# An antibody Fv against the gibberellin receptor GID1B

The surface this antibody covers on GID1B, a gibberellin receptor of flowering plants, consists of a helix, the glutamate-bearing turn at its end, and a neighboring loop. Histidines and nonpolar side chains lie among its charges.

Target sequence: MASSGKDSKVHVYLAGDSSGGNIAHHVAVRAAEEPGVEVLGNILLHPLFGGQERTESERKLDGKYFVRIQDRDWYWRAYLPEGEDRDHPACNVFGPRSHSLEGLNFPKSLIVVAGLDLLKDWQLRYVEGLKKSGQEVTLLYL

Starting heavy and light variable domains: VH: EVQLQQSGAELVKPGASVKLSCTSSGFTSTPSQIQWVKQRPEEGLEWIGRILTYAGDTKYDPKFQGKATITVDTSSNTAYLQLNSLTSEDTALYYCTRFLKQPGKWFLYWGQGTLVTVSA VL: DIQMTQSPASLSASVGETVTITCRASGNINGFLSWFQQKQGKSPQLLVYSASKLADGVPSRFSGSGSGTQYSLKINSLQPEDFGTYYCQHYSSYPYTFGGGTKLEIK

Predicted complex (target, then binder):
């Protein structure tokens, strides 16, 4: 994972699937605050993001292909601090309470989205949020 | 165009506590690191510690564990340094810094410093 | 904790001369080193980061070098505005300790 170059930089790449994709995003932000750490790439597979708004993919795919909206709502209720909702920055990473990523040394990202994922639209919004923040992102739509 | 404005000079008695502030202007809510640095008269710089504004994590030089507490209020872009149980050794100029890493370059902003004088 | 030993503690030089200031770390800091300039009565200012990268606005007569435990700041063709105190600081691990400083006086 880490390499030692002549100039002593540690080269780090992040990858995560579903909830691990959410974690990889937040770790990448924290790494950008550290002068001695540089994350060079971020690979997110069907990352777990959401918000209070219901998206078209949530409405259309609810209960059809593996997961119901209420299953995802239960996950967030269990994960988030008491009294918080899905617009908390841990969940809605480009929502009204989130930090701006504009200008941040955020790694280039590859985001893999499946067309039949209940959370597809949140993942596409994540891609657009990175683009609007001036971050390099590649979408792989399956 | 980020500027750091620190609170005014403090004259305090031994044993007291003081809370210094450091406000960033020229905004951004972009995650960054805020550090505090001590400089005694005619002496060098000492790193006190830092806070990461994204998650609020702190680290301190062991010399300042229990002496210093660093906090941040992200809604006002203000960081704080609280110094406890003051002694004459705490008489110093205290600087805040804000580290911002952009692709290919660093920005490190310094406040103007706050003088703390501990005197009976 | 990594300690930084900076030398010399003071240095006198004439305008036009070239000077070199050194910092030695007590352990490998992997190029994670910054240099700062502090003029009398002013806040420190970043000159160099990552051992050799110049901060924005810093004249090219400043250069940093080194690796491992040994690092140097070189100032070519000194100018009157270059006098002051210079500090190194590592950021390889916490705490981010400073060197003791080098006071540069112009003759």
């Amino acid at each position: 994972m880490a390499s030692s170059g002549k100039d002593s930089k540690v080269h780090v790449y992040l990858a995560g699937d579903s909830s691990g994709g959410n974690i990889a995003h937040h770790v990448a932000v924290r790494a950008a605050e550290e002068p001695g750490v540089e994350v060079l790439g971020n690979i997110l597979l069907h990352p777990l993001f959401g918000g209070q708004e219901r998206t078209e993919s949530e409405r259309k795919l609810d209960g059809k292909y593996f997961v119901r909206i209420q299953d995802r709502d239960w996950y967030w209720r269990a994960y988030l601090p008491e009294g918080e909702d899905r617009d908390h920055p841990a969940c809605n990473v480009f929502g009204p309470r989130s930090h701006s990523l504009e200008g941040l040394n955020f790694p280039k990202s590859l985001i893999v989205v499946a067309g039949l994922d209940l959370l597809k639209d949140w993942q596409l919004r994540y891609v657009e949020g990175l683009k609007k923040s001036g971050q390099e992102v590649t979408l792989l739509y399956l | 165009e980020v500027q750091l404005q620190q609170s005014g000079a403090e004259l305090v008695k031994p044993g007291a506590s003081v809370k210094l502030s450091c406000t960033s202007s020229g905004f951004t809510s972009t995650p960054s690191q805020i550090q505090w640095v001590k400089q005694r008269p005619e002496e060098g710089l000492e790193w006190i510690g830092r806070i990461l504004t994204y998650a609020g994590d702190t680290k301190y030089d062991p010399k300042f564990q229990g002496k210093a507490t660093i906090t941040v209020d992200t809604s006002s872009n203000t960081a704080y340094l609280q110094l406890n149980s003051l002694t004459s050794e705490d008489t110093a100029l205290y600087y805040c810094t804000r580290f911002l890493k952009q692709p290919g370059k660093w920005f490190l902003y310094w406040g103007q410093g706050t003088l703390v004088t501990v005197s009976a | 904790d990594i300690q930084m030993t900076q030398s010399p503690a003071s240095l006198s030089a004439s305008v036009g001369e070239t000077v070199t200031i050194t910092c030695r770390a007590s352990g490998n800091i992997n190029g994670f080193l910054s240099w700062f300039q502090q003029k009398q009565g002013k806040s420190p200012q970043l000159l160099v980061y990552s051992a050799s990268k110049l901060a924005d606005g810093v004249p090219s007569r400043f250069s940093g070098s080194g690796s491992g435990t040994q690092y140097s700041l070189k100032i070519n063709s000194l100018q009157p505005e270059d006098f002051g105190t210079y500090y190194c600081q590592h950021y390889s691990s916490y705490p981010y300790t400073f060197g003791g400083g080098t006071k540069l006086e112009i003759k």

All structures and outcomes here are computed predictions, and none has been measured. Numbering runs sequentially along each chain rather than by an antibody scheme. Residues marked heavy or light belong to the antibody, and all others to the target.

At the start, heavy CDR1 and CDR2 meet the helix and the His99 loop, while heavy CDR3 and light CDR3 surround Glu34 and Pro35. Each variant is built on the incumbent, the best design so far, and compared with it.

## Heavy CDR1 and the rim of the interface

Heavy Ser32Leu is expected to hurt binding. The serine's backbone hydrogen-bonds to Glu33, whereas the variant cannot be placed reliably on the target. Leucine may be too bulky here, but there are no dependable contacts to confirm that.

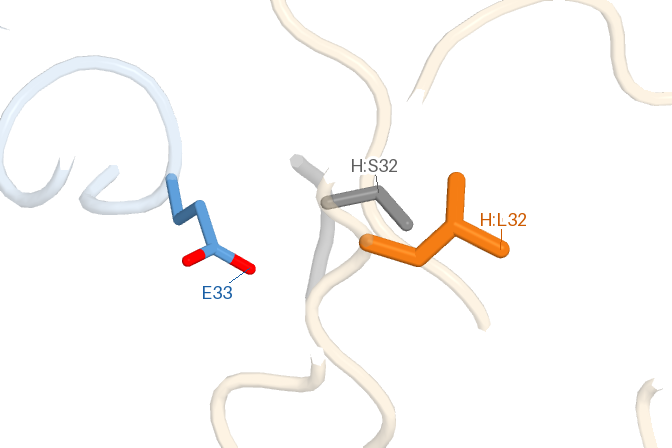
Heavy Ser32Leu near Glu33, with the old side chain gray, the new one orange and target residues blue. Dashes in these pictures mark polar contacts in a single prediction; the text counts only contacts that most of the models share.

Heavy Ala55Leu + light Phe32Asn makes a better predicted binder and becomes the incumbent. In heavy CDR2, leucine rests against Arg30, which alanine only grazed. In light CDR1, asparagine gives up phenylalanine's contacts with Ser8 and Lys9 and just brushes Gly36. Heavy Thr53 also loses a hydrogen bond to Glu33, and heavy Arg50 comes near the like-charged Arg30. Added nonpolar contact could explain the gain, but neither mutation is tested alone.

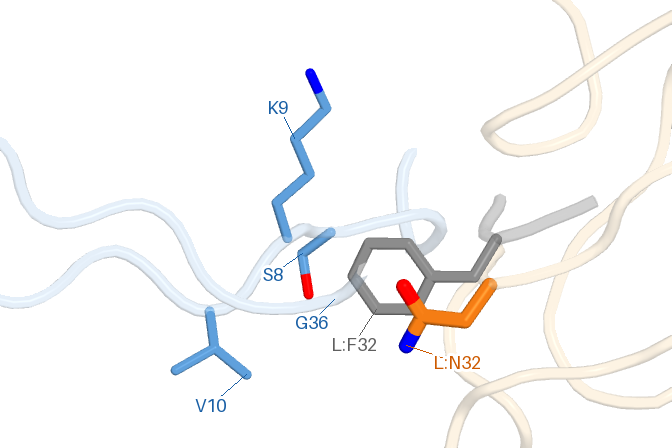
Light Phe32Asn with target Ser8, Lys9, Val10 and Gly36.

Light Gly31Leu leaves predicted binding about the same. Leucine reaches Asp7 where glycine had no stable partner, while heavy Pro31 loses Leu101. A hydrocarbon side chain probably gains little from touching a carboxylate.

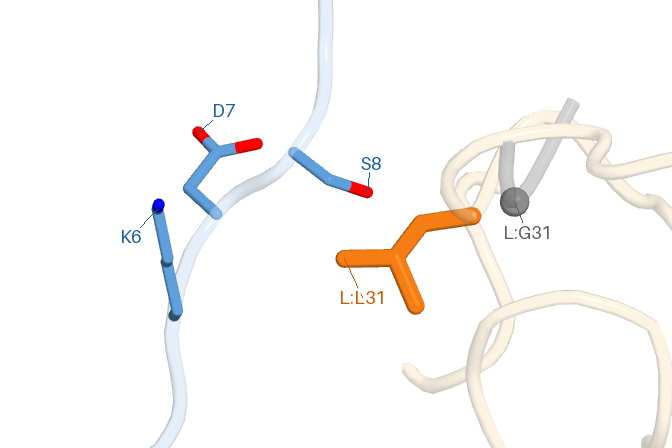
Light Gly31Leu with target Lys6, Asp7 and Ser8.

Light Ala51Phe is likewise expected to make little difference. Neither side chain at this CDR2 position keeps contact with the target, so the added ring appears to go unused.

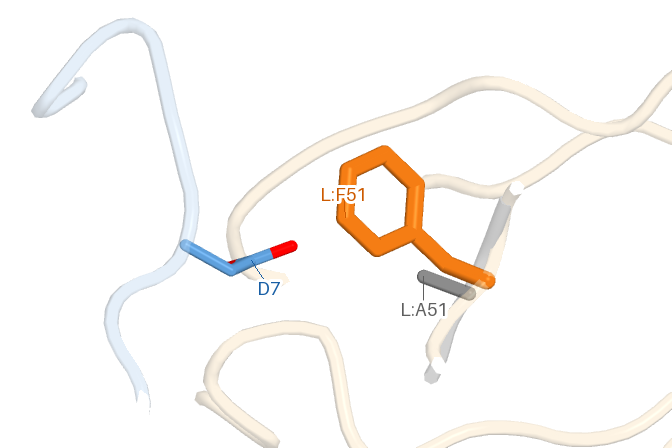
Light Ala51Phe with target Asp7.

## The helix face and its surroundings

With heavy Pro31Arg + heavy Gln102Arg, predicted binding is weaker. Proline nestles among Val29, Glu33, His99, Leu101 and Leu104, a largely nonpolar patch that arginine only skims. Heavy Thr30 and heavy Ser32 also lose hydrogen bonds. In CDR3, heavy Arg102 gains one to the Gly103 backbone, which glutamine hardly reached. Poorer packing at heavy 31 is a plausible cause, though the two mutations cannot be separated.

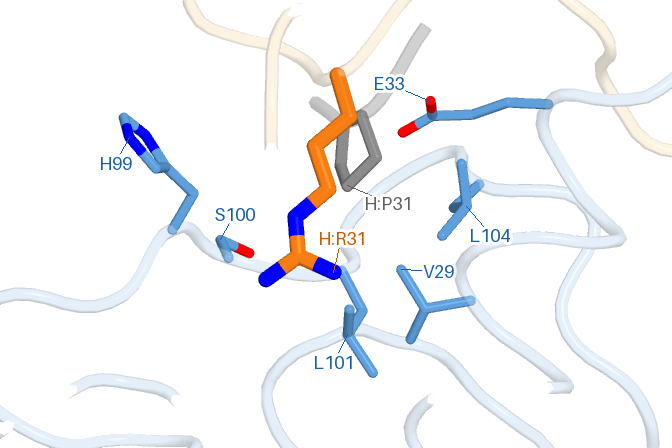
Heavy Pro31Arg with target Val29, Glu33, His99, Leu101 and Leu104.

Heavy Tyr54Glu yields a much poorer predicted binder. This CDR2 tyrosine lies against His26, Val29 and His99, hydrogen-bonds to His26, and bonds to Glu33 through its backbone. Glutamate retains only the Val29 and His99 contacts and puts a negative charge near Glu33. Both the missing ring and the repulsion probably contribute.

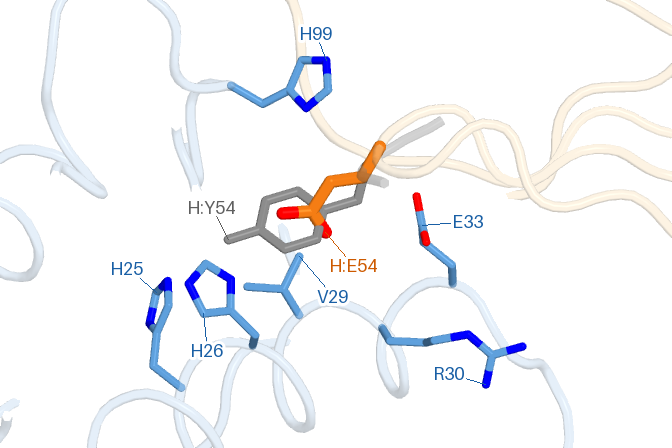
Heavy Tyr54Glu with target His26, Val29, Glu33 and His99.

Predicted binding hardly moves with light Asn30Arg. Arginine settles against Ser8, where asparagine made glancing contact, but forms no salt bridge with Asp7. Heavy Pro31 loses Leu101, and heavy Thr53 loses a backbone bond to His99. Extra reach from light CDR1 again brings no net benefit.

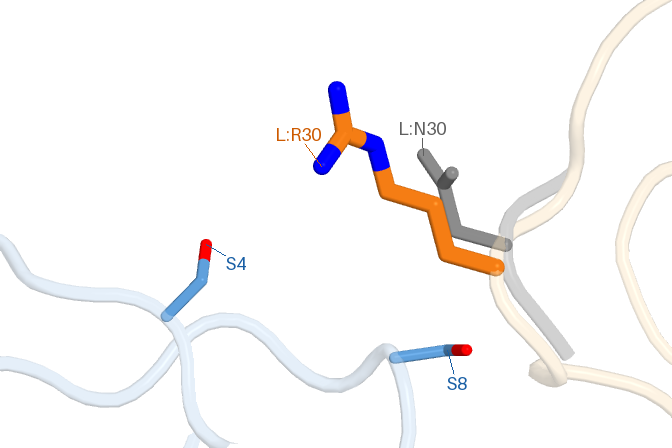
Light Asn30Arg with target Ser4 and Ser8.

Heavy Lys101Glu is expected neither to help nor to hurt. This CDR3 lysine hydrogen-bonds to the backbones of Ala31, Glu34 and Val37 at the helix end. Glutamate loses those bonds but keeps the main-chain pairing with Asn105. The lysine's bonds may be worth less than they look, perhaps because water can replace them.

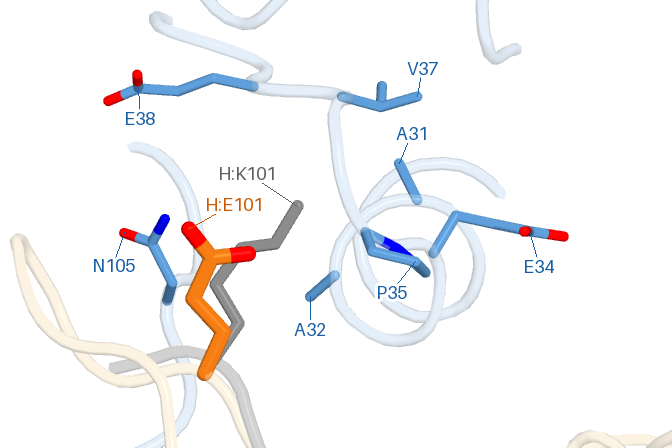
Heavy Lys101Glu with target Ala31, Glu34, Val37 and Asn105.

Heavy Pro31Ser gives weaker predicted binding. Of proline's partners, serine keeps only Leu104. Heavy Tyr54 gains contact with Leu101 but loses its bond to His26, and heavy Thr53 loses its bond to His99. A small polar side chain seems to cover this patch poorly.

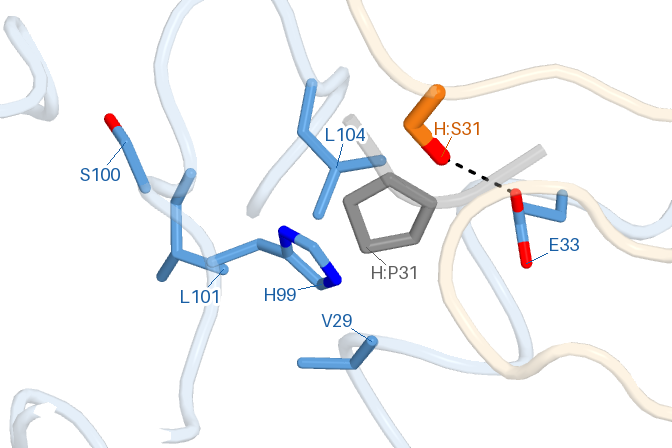
Heavy Pro31Ser with target Val29, Glu33, His99 and Leu104.

Heavy Tyr54Lys is expected to hurt greatly. The tyrosine's contacts along the helix give way to a complex too uncertain to interpret. Since both charges fare badly here, losing the aromatic side chain is a likelier common cause than repulsion from Glu33.

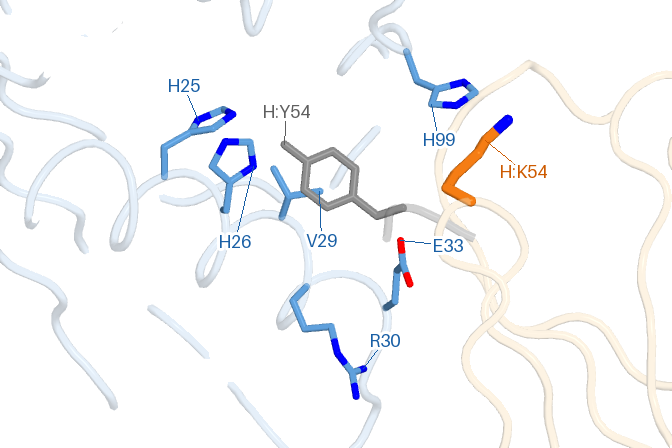
Heavy Tyr54Lys with target His26, Val29, Glu33 and His99.

Predicted binding is stronger with heavy Pro31Val, which is carried forward as the new incumbent. Valine holds Glu33, His99 and Leu104, though not Val29 or Leu101. Heavy Ser29 gains contact with Gly103, and heavy Leu52 with Arg30 and Glu34, while heavy Thr30 and heavy Ser32 lose hydrogen bonds to Glu102 and Glu33. Valine is compact and nonpolar like proline, and its freer backbone may let the loops settle better.

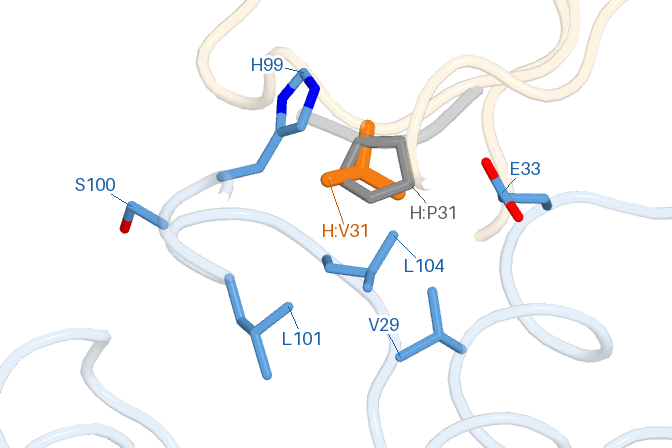
Heavy Pro31Val with target Glu33, His99 and Leu104.

## The glutamate turn and heavy CDR2

Light Tyr91Val is expected to hurt. Both side chains at this CDR3 position touch Pro35, so the contacts do not explain the decline. An aromatic ring may simply cover proline better, or support nearby antibody loops.

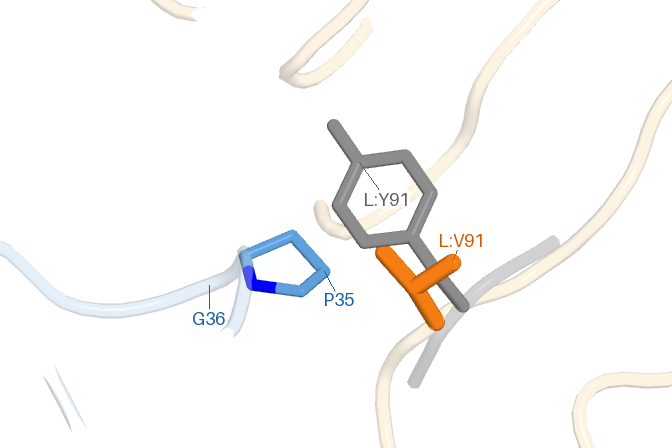
Light Tyr91Val with target Pro35 and Gly36.

Heavy Leu52Ala produces a poorer predicted binder. Leucine spans Arg30, Glu33 and Glu34, whereas alanine scarcely reaches the first two. New contacts from light Tyr91 to Gly36 and light Tyr96 to Glu34 do not compensate. Charged residues have hydrocarbon stems, and leucine probably helps by burying them.

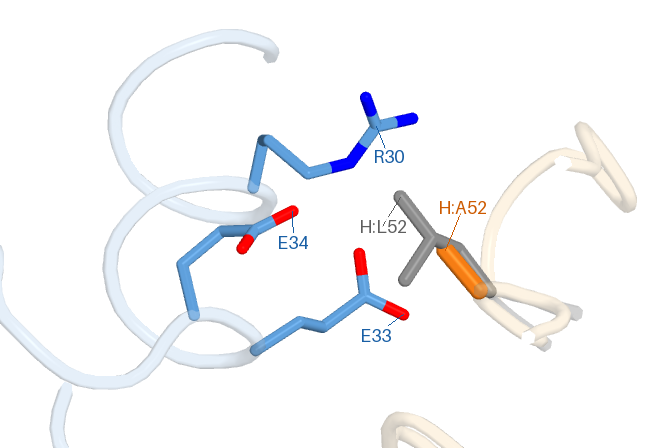
Heavy Leu52Ala with target Arg30, Glu33 and Glu34.

For heavy Lys101His, predicted binding is essentially unchanged. Histidine keeps the Ala31 bond and Ala32 contact and adds Glu38, but drops the bonds to Glu34 and Val37. The salt bridge from heavy Arg50 to Glu34 also disappears. As with glutamate, the position appears tolerant.

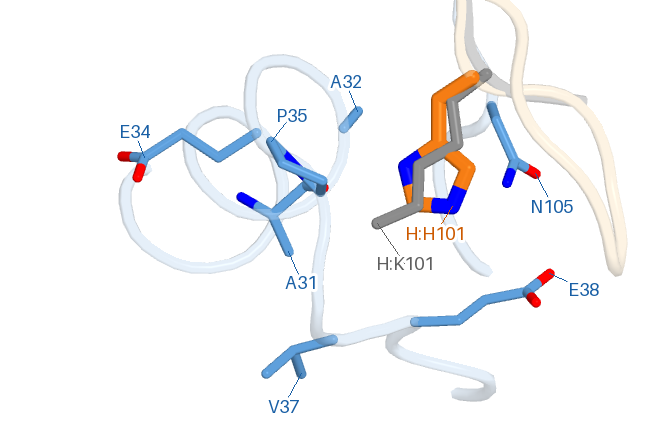
Heavy Lys101His with target Ala31, Ala32, Glu34, Val37 and Glu38.

Heavy Thr30Asp + heavy Leu55Phe makes predicted binding far weaker. Aspartate keeps threonine's hydrogen bond to His99 and lies closer against it. Phenylalanine adds His88 and Ala90 to the leucine's current partners, His26 and Pro89. However, heavy Thr53 loses its bond to His99, and heavy Tyr54 its bonds to His25 and Glu33. The new contacts may displace CDR2, though either mutation could be responsible.

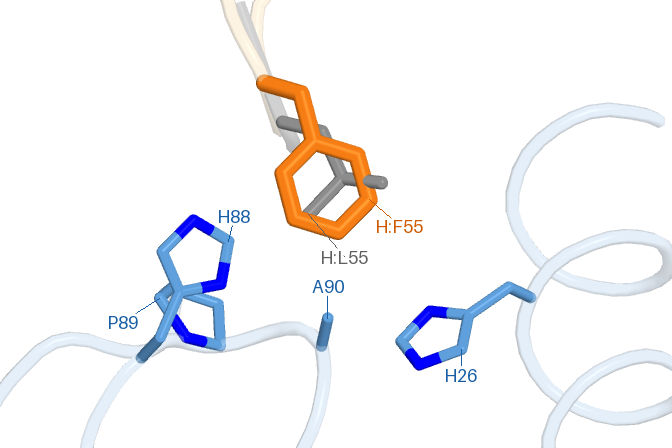
Heavy Leu55Phe with target His26, His88, Pro89 and Ala90.

Heavy Thr53Gly is also expected to hurt severely. Threonine's backbone bonds to both Glu33 and His99, while glycine keeps only Glu33. Heavy Tyr54 loses its bond to His25, although light Tyr96 gains one to Glu34. Glycine's flexibility probably loosens the loop that positions heavy Tyr54.

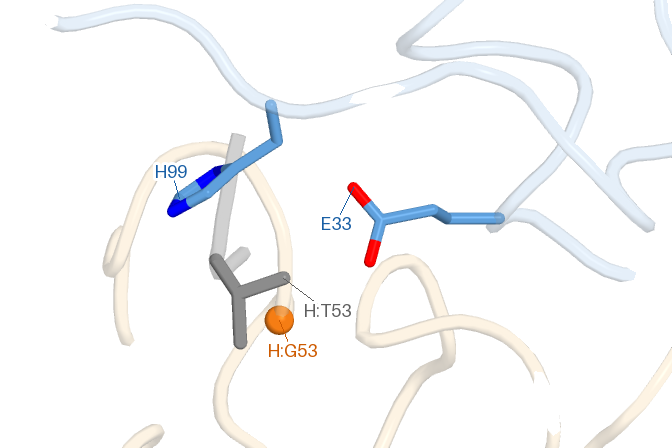
Heavy Thr53Gly with target Glu33 and His99.

## The interface as a whole

The best design combines heavy Pro31Val + heavy Ala55Leu + light Phe32Asn. It is a far better predicted binder than the starting antibody, with moderate confidence in its modelled interface.

Final sequences: VH: EVQLQQSGAELVKPGASVKLSCTSSGFTSTVSQIQWVKQRPEEGLEWIGRILTYLGDTKYDPKFQGKATITVDTSSNTAYLQLNSLTSEDTALYYCTRFLKQPGKWFLYWGQGTLVTVSA VL: DIQMTQSPASLSASVGETVTITCRASGNINGNLSWFQQKQGKSPQLLVYSASKLADGVPSRFSGSGSGTQYSLKINSLQPEDFGTYYCQHYSSYPYTFGGGTKLEIK

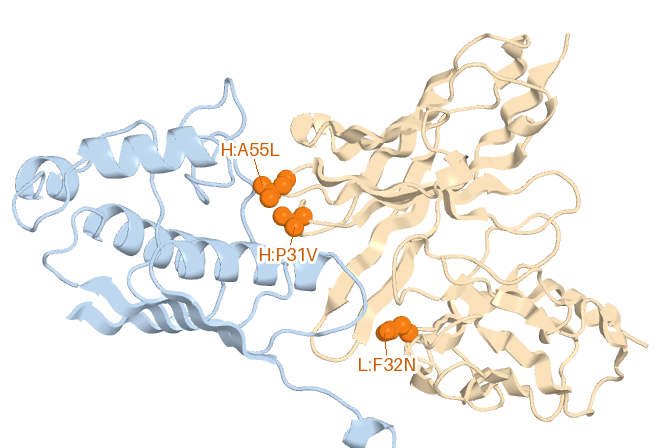
The final complex, with the target pale blue, the antibody pale orange and side chains that differ from the start as orange spheres.

The predictions favor a binder anchored by heavy CDR1 and CDR2 on the helix and the His99 loop. They favor tyrosine at heavy 54 against His26, Val29 and His99, threonine at heavy 53 to hold the loop, and leucine at heavy 52 across Arg30, Glu33 and Glu34. Heavy 31 does best with compact, nonpolar valine, and tyrosine is preferred at light 91 beside Pro35. Leucine at heavy 55 and asparagine at light 32 are supported only as a pair.

They disfavor charge at heavy 54, serine at heavy 31, leucine at heavy 32, and smaller side chains at heavy 52, heavy 53 or light 91. The two double mutants that add charge to heavy CDR1 are also best avoided. Heavy 101 tolerates varied chemistry, and added bulk at light 30, 31 or 51 brings no predicted gain.